Interviewer: The target is a class E sortase from Actinomycetota, and the chain shown may be one domain of it.
Target, numbered sequentially along the chain: MRARAEAGEPLGRVRMPTIGVSTVFVEGTDTDSLRSGPGHYPGTPLPGARGTVAIAGHRTTYGAPFRKLDRLRRGHRVQVETSYGRFTYTVERIQIVAPTALWVTRRVGHDRLVLTACHPLYSAAQRIVVFARLTGSKPR
Starting nanobody, numbered the same way: EVQLVESGGGLVQAGGSLRLSCVASGITLDGHHTAWYRQPPGNERDWVATIYRDRTKYADSVKGRFTVSRDNAKNTLYLQMNSLEPEDTATYYCWDFQSMIWGQGTLVTVSS

Predicted complex (target, then binder):
């Protein structure tokens, strides 16, 4: 499994059936990368690896891939499909935080995915953060 | 069945050019994120270039030398490789992010 990806490199597809999301995500959370779709935080592990994986997405611009992120609830699934595996994460909680809340990407005692976006709609005053635990892994 | 078939690889001297093709069947590539990857001998598969609609992106190691394009009428992805270097030696694969399918690969060998 690769430890790093190049900025802008497409990494796979993220799917959230409950809110109708199925889109390609890329490496990087800079402005240019996020115009192409959700972006993986470069300082976090790649999907499927141990630790906390983080992906950001726009809510109102550039296709708004995470517009409906606030409709996720505990038990909903987030599926990440890559060239090296398929990973299922199950939502545990949703939280509104300050934009500077760096703790959301810290390692915890389990493998997880964190999804982030601006909150509320049309505002960057806060972030909505979805925490999902790794519950399925099928290597390719 | 969905299939991607790469072709156009071969032996070429440094400084030379090759054009790779990837013909898709069972799916229509129009509107898909599609990409070229390469696997140098003994190494992991590395991203080379992506095309999505009218947007292209390239790995730093190939910018200015390689051009990805797509012909929707022929359902074919292309990679034009110019100013080839020995470090470009690899098996080149096309990849479709919608179907999550690899082609079989085409070998490019660049001699010094």
């Amino acid at each position: 499994m690769r430890a790093r990806a190049e900025a802008g490199e497409p990494l796979g597809r993220v799917r959230m059936p409950t809110i109708g999301v199925s889109t390609v995500f890329v490496e990087g959370t800079d402005t240019d990368s996020l115009r192409s779709g959700p972006g993986h935080y470069p300082g976090t592990p790649l999907p499927g690896a141990r630790g906390t994986v983080a992906i950001a997405g726009h809510r109102t611009t550039y296709g708004a891939p995470f517009r409906k992120l606030d409709r996720l609830r505990r038990g909903h699934r987030v599926q990440v499909e890559t060239s090296y595996g398929r990973f299922t994460y199950t939502v545990e909680r949703i939280q509104i935080v300050a934009p500077t809340a760096l703790w959301v990407t810290r390692r915890v005692g389990h493998d997880r995915l964190v999804l982030t976006a601006c909150h509320p709609l049309y505002s960057a005053a806060q972030r909505i953060v979805v925490f999902a635990r790794l519950t399925g892994s099928k290597p390719r | 069945e969905v299939q991607l078939v790469e072709s156009g690889g071969g032996l070429v001297q440094a400084g030379g050019s090759l054009r790779l093709s990837c013909v898709a069947s069972g799916i229509t590539l129009d509107g898909h994120h599609t990409a070229w990857y390469r696997q140098p001998p003994g190494n992991e598969r590395d991203w080379v270039a992506t095309i999505y609609r009218d947007r292209t992106k390239y790995a730093d190691s190939v910018k200015g030398r390689f051009t990805v394009s797509r012909d929707n009428a022929k359902n074919t992805l292309y990679l034009q490789m110019n100013s080839l270097e020995p470090e470009d030696t690899a098996t080149y694969y096309c990849w479709d992010f919608q179907s999550m399918i690899w082609g079989q690969g085409t070998l490019v060998t660049v001699s010094s």
Every structure, contact and effect on binding discussed here comes from a prediction model: probably a sensible guess, but not a measurement.

Interviewer: The first candidate carries one change, M100->F, in the binder's CDR3. What does it do?

Designer: Predicted affinity stays about level, so the starting design remains the baseline. M100 lies against the target's E81 and T82, and its backbone hydrogen-bonds to the target's R140. F100 keeps the first two neighbors and adds the target's R13, but the R140 bond goes, as does a salt bridge from the binder's K57 to the target's D32. Both side chains are large and hydrophobic, which may be why the swap is tolerated.

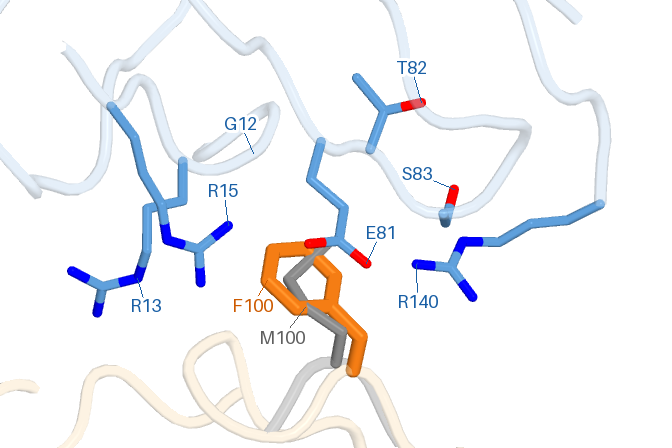
M100->F in close-up, with the old side chain in gray, the new one in orange, and target residues including R13, E81 and T82 in blue. These views use one predicted model apiece and draw its polar contacts as dashes; a bond that most other predictions lack is treated as absent in the text.

Interviewer: Same position, different chemistry: M100->E.

Designer: Computed binding goes down, by a large margin, and the baseline stands. The methionine's contacts with E81 and T82 have no dependable replacement, because the model can't place E100 with any certainty. A likely reason is charge: the change brings a negative side chain to a spot beside the target's own negative E81.

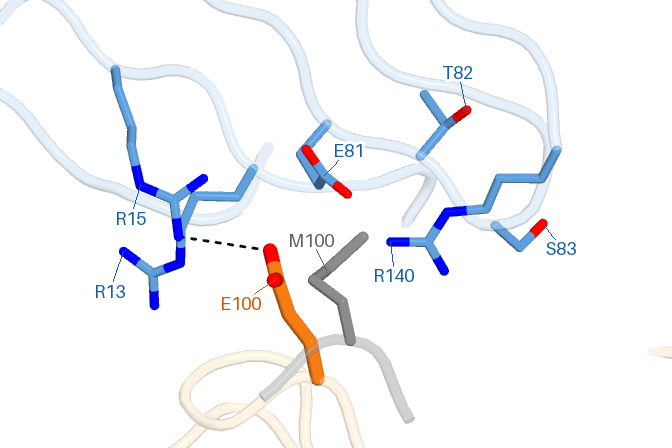
M100->E in close-up, with the target's R13, E81, T82 and R140 among the residues drawn.

Interviewer: Now CDR2. The next candidate has K57->G, which removes a whole side chain.

Designer: This one is less likely to bind, by the model, and is not carried forward. In the baseline, the positive K57 forms a salt bridge with the target's negative D32. Glycine has no side chain to offer D32, and its own placement is uncertain. Losing that charge pairing probably accounts for the drop.

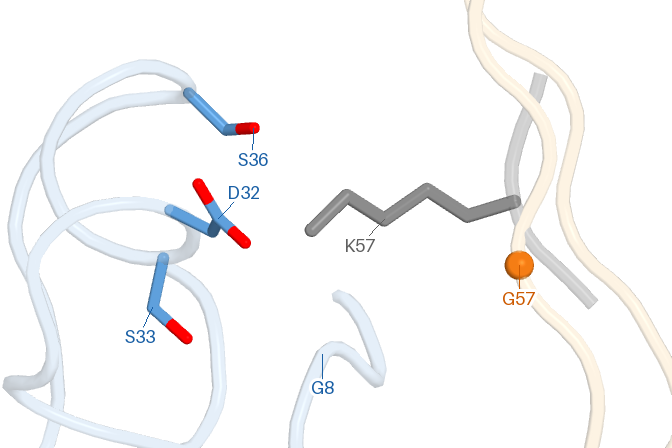
K57->G in close-up, with the target's G8, D32, S33 and S36 drawn.

Interviewer: Also in CDR2, T50->S takes away just one methyl group.

Designer: The modelled interaction gets stronger, and S50 joins the baseline. Both T50 and S50 rest against the target's P10, so the direct contact hardly changes. Around it, the binder's Y52 now meets the target's S36 and K57 also touches G8, while R55 comes near R35, a pairing of like charges that shouldn't help. Perhaps the smaller side chain lets the loop settle a little closer, though the contacts don't prove it.

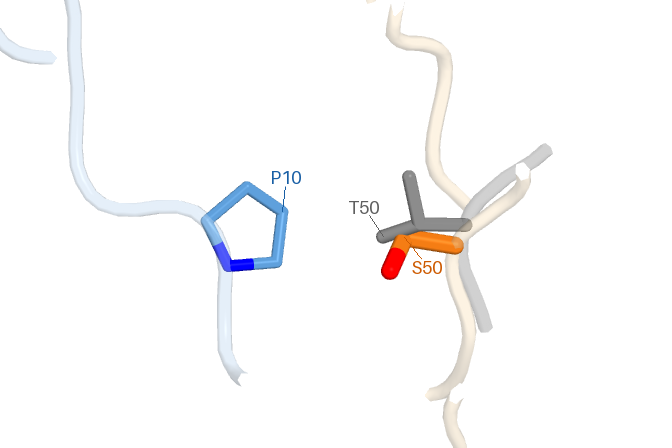
T50->S in close-up, with the target's P10 drawn.

Interviewer: With S50 in place, K57->R keeps the positive charge but changes its shape. Is charge enough?

Designer: Apparently not: predicted affinity decreases, and K57 stays in the baseline. R57 still lies on the target's G8, but it swaps the salt bridge with D32 for a hydrogen bond to S36. Y52 also loses S36, while H33 of the binder picks up P10. Trading a charged pairing for a neutral one is a plausible cause.

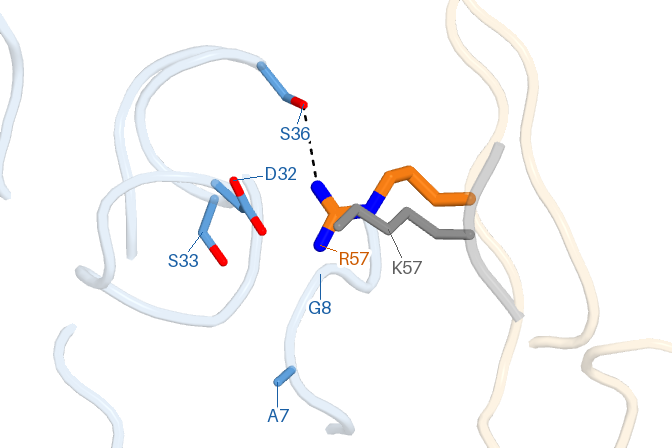
K57->R on the S50 background, with the target's G8, D32 and S36 among the residues drawn.

Interviewer: Next is CDR1, with H33->W. The histidine touches only the target's V24.

Designer: Computed binding goes up a great deal, and W33 enters the baseline. The tryptophan reaches P10, V24, V26 and S36 of the target. Elsewhere, the binder's W95 gains contact with R140, and M100's backbone bonds to R140. The cost is Y52's contact with S36 and K57's with G8; R55 also moves away from R35. The best guess is that a broad aromatic surface suits this largely nonpolar patch of proline and valines.

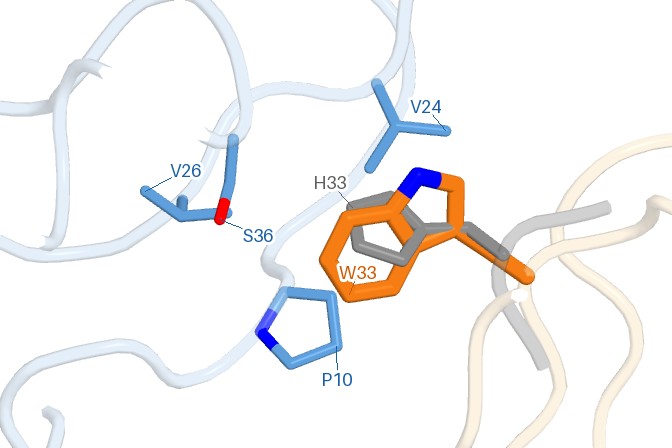
H33->W in close-up, with the target's P10, V24, V26 and S36 drawn.

Interviewer: The next candidate makes two changes at once: W33->G in CDR1 and A59->G in CDR2.

Designer: The pair is less likely to bind, by the model, so the baseline keeps W33 and A59. G33 has no lasting contact with the target, where W33 had four neighbors. Residue 59 only grazes the target's E6, before and after. Y52 moves in on V24 and S36, but the binder's Q98 loses its hydrogen bond to R13. The missing aromatic surface is the obvious suspect, yet the two changes came together and can't be separated here.

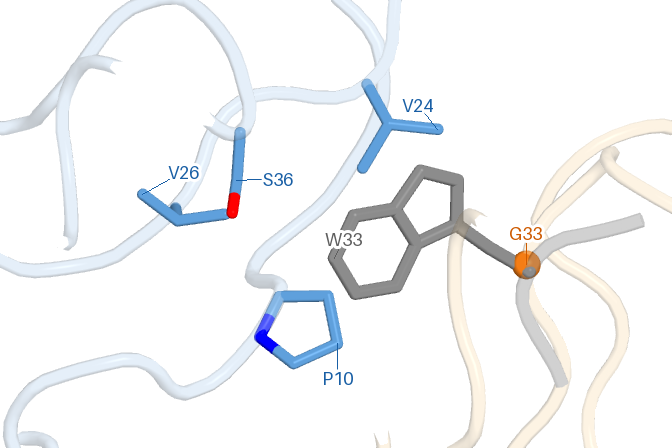
W33->G, made together with A59->G, with the target's P10, V24, V26 and S36 drawn.

Interviewer: T28->I, again in CDR1, turns a polar residue into a greasy one.

Designer: There is essentially no shift in predicted affinity, and the baseline is unchanged. Neither T28 nor I28 has a stable contact with the target. The one recorded difference is distant: M100's backbone bond to R140 disappears. A position facing away from the target would be expected to matter little.

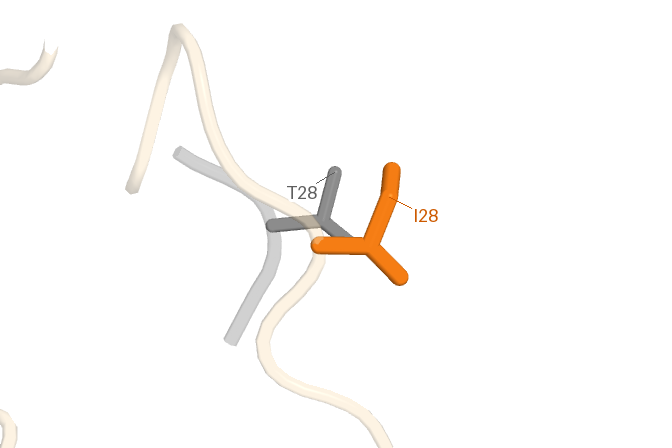
T28->I in close-up, where no target residue is near enough to be drawn.

Interviewer: K57->R returns, now with W33 present. Does the new background alter the answer?

Designer: The direction is the same: the modelled interaction gets weaker, and lysine stays. In this baseline K57 makes only a light contact with the target's G8, and R57 lightly meets G8 and D32. Those contacts don't explain the loss. What can be said is that arginine fares worse than lysine on both backgrounds, despite carrying the same charge.

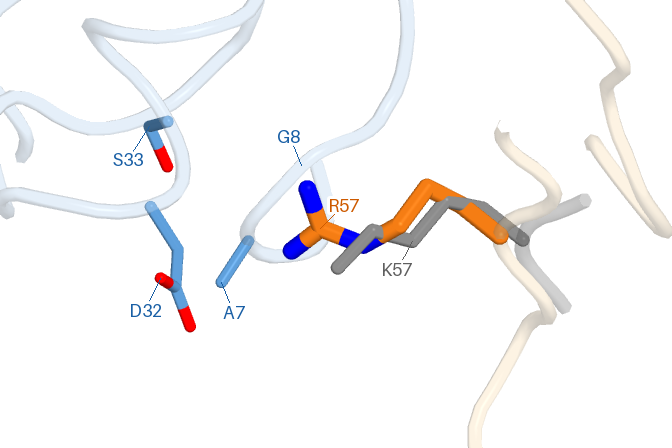
K57->R on the W33 background, with the target's G8 and D32 among the residues drawn.

Interviewer: Back to position 50, this time going large: S50->Y.

Designer: Predicted affinity decreases, and S50 is kept. Y50 still sits against the target's P10, so the intended neighbor is not lost. K57 regains G8, but W95 gives up R140. Tyrosine's bulk may be crowding a spot that does better with a small side chain.

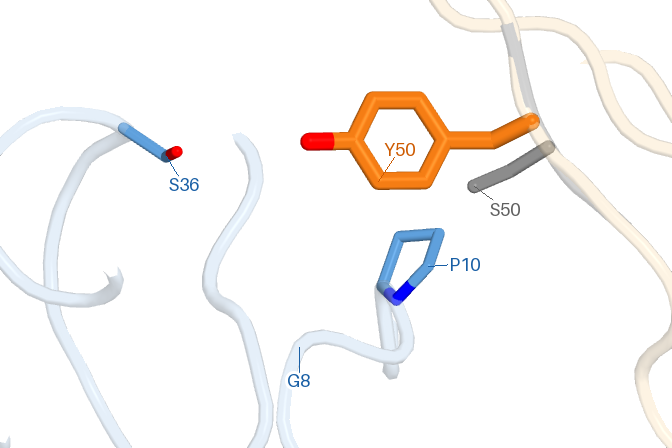
S50->Y in close-up, with the target's G8, P10 and S36 drawn.

Interviewer: W33->Y is gentler than glycine, since it keeps an aromatic ring. How does it do?

Designer: Computed binding drops sharply, and W33 remains in the baseline. Y33 holds on to P10 and V24 but loses V26 and S36. The binder's Y37 gains a side-chain hydrogen bond to P10's backbone, while Q98 loses its bond to R13. Tyrosine's smaller, more polar side chain probably covers the patch less well. Still, that doesn't explain why it ranks as a heavier loss than the glycine pair.

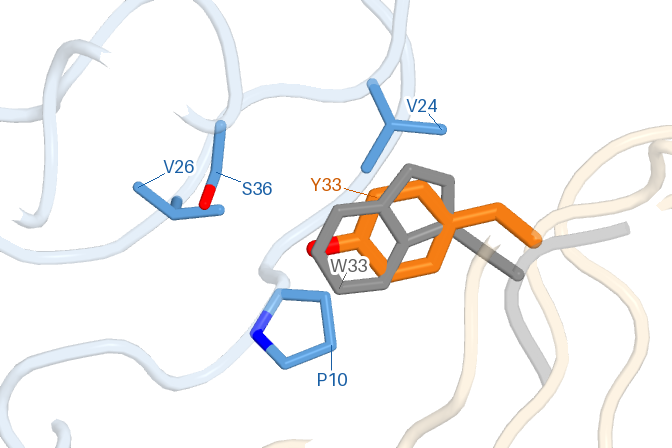
W33->Y in close-up, with the target's P10, V24, V26 and S36 drawn.

Interviewer: M100->E also gets a second hearing, on the improved background.

Designer: Again it is much less likely to bind, by the model, and M100 stays. The methionine touches E81 and T82 and bonds through its backbone to R140; E100 once more has no reliable placement. Repulsion from the target's E81 remains the simplest inference, and it fits both backgrounds.

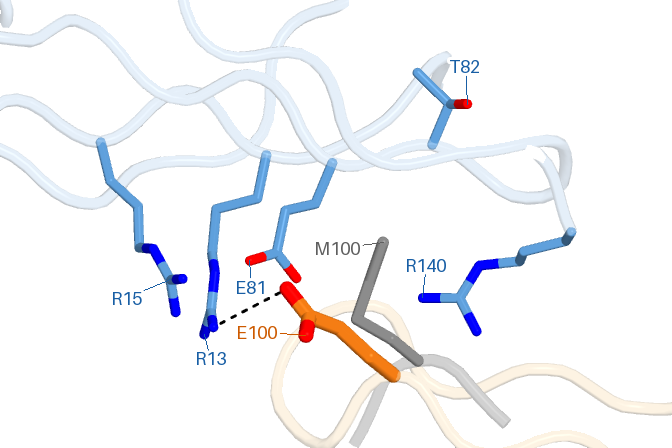
M100->E on the W33 background, with the target's R13, E81, T82 and R140 among the residues drawn.

Interviewer: F97->Y, in CDR3, adds a single hydroxyl.

Designer: The modelled interaction weakens, so F97 is retained. F97 lies against the target's P10, L11 and G12, and its backbone bonds to R13. Y97 gains a side-chain hydrogen bond to P10's backbone, but loses L11 and the R13 bond; M100's backbone bond to R140 goes too. The added polarity may sit poorly in a mostly nonpolar contact.

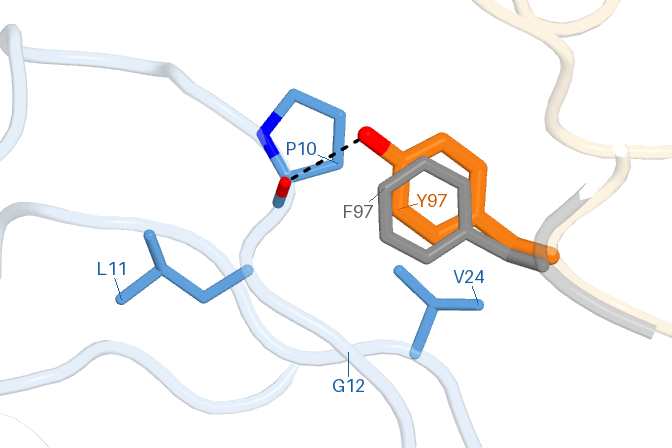
F97->Y in close-up, with the target's P10, L11, G12 and V24 drawn.

Interviewer: D30->E in CDR1 keeps the charge and lengthens the side chain.

Designer: Predicted affinity is practically unaltered, and the baseline holds. Neither residue has a steady contact with the target, although W95 loses R140 elsewhere. With the charge preserved and no direct partner, a neutral result is unsurprising.

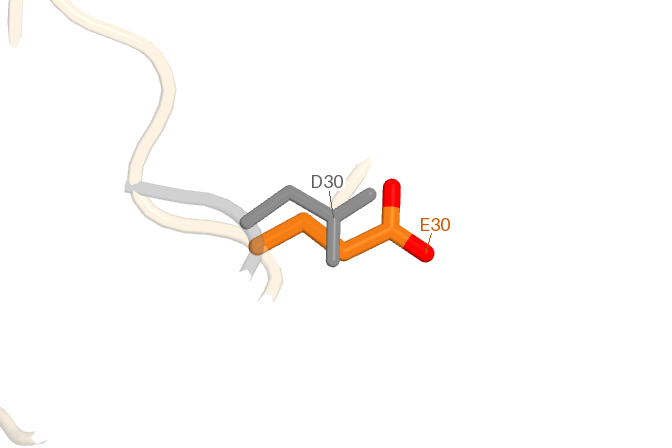
D30->E in close-up, where no target residue is near enough to be drawn.

Interviewer: Another pair: Y52->H in CDR2 with S99->A in CDR3.

Designer: Computed binding goes up, and both changes enter the baseline. The contacts don't say why: neither position has a steady target contact before or after. Nor can the gain be assigned to one change, since neither was tried alone.

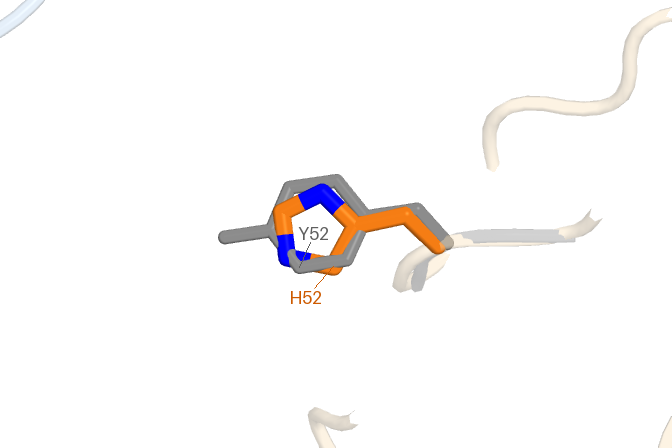
Y52->H, made together with S99->A, where no target residue is near enough to be drawn.

Interviewer: So which design finishes on top?

Designer: That last pair completes it. The best design carries T50->S, H33->W, Y52->H and S99->A, and its predicted affinity is far above the start's.
Final nanobody: EVQLVESGGGLVQAGGSLRLSCVASGITLDGHWTAWYRQPPGNERDWVASIHRDRTKYADSVKGRFTVSRDNAKNTLYLQMNSLEPEDTATYYCWDFQAMIWGQGTLVTVSS

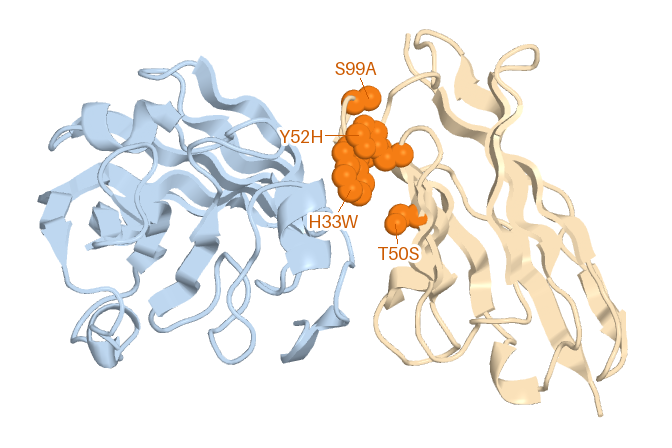
The whole final complex, with the target in pale blue, the nanobody in pale orange, and the side chains that differ from the start as orange spheres.

Interviewer: What does this target want from a binder?

Designer: The predictions favor a broad aromatic at position 33, over the target's P10, V24, V26 and S36. Tryptophan beats histidine and tyrosine there; glycine also does worse, though only tested alongside A59->G. Position 97 prefers phenylalanine to tyrosine, against P10 and its neighbors. Position 100 needs a hydrophobic side chain by E81 and T82: methionine and phenylalanine come out about even, while glutamate fails badly twice.

Position 50 calls for something small beside P10, with serine ahead of threonine and tyrosine. Position 57 favors lysine over glycine or arginine, and in the final model both K57 and R55 form salt bridges with D32. W47, against E6, E9 and P10, looks important too, but was never varied.

What to avoid, then, is negative charge near E81, bulk at 50, and added polarity at 97. Positions 28 and 30 appear tolerant of the changes tried. The gain from H52 and A99 is best treated as a joint effect with no known cause.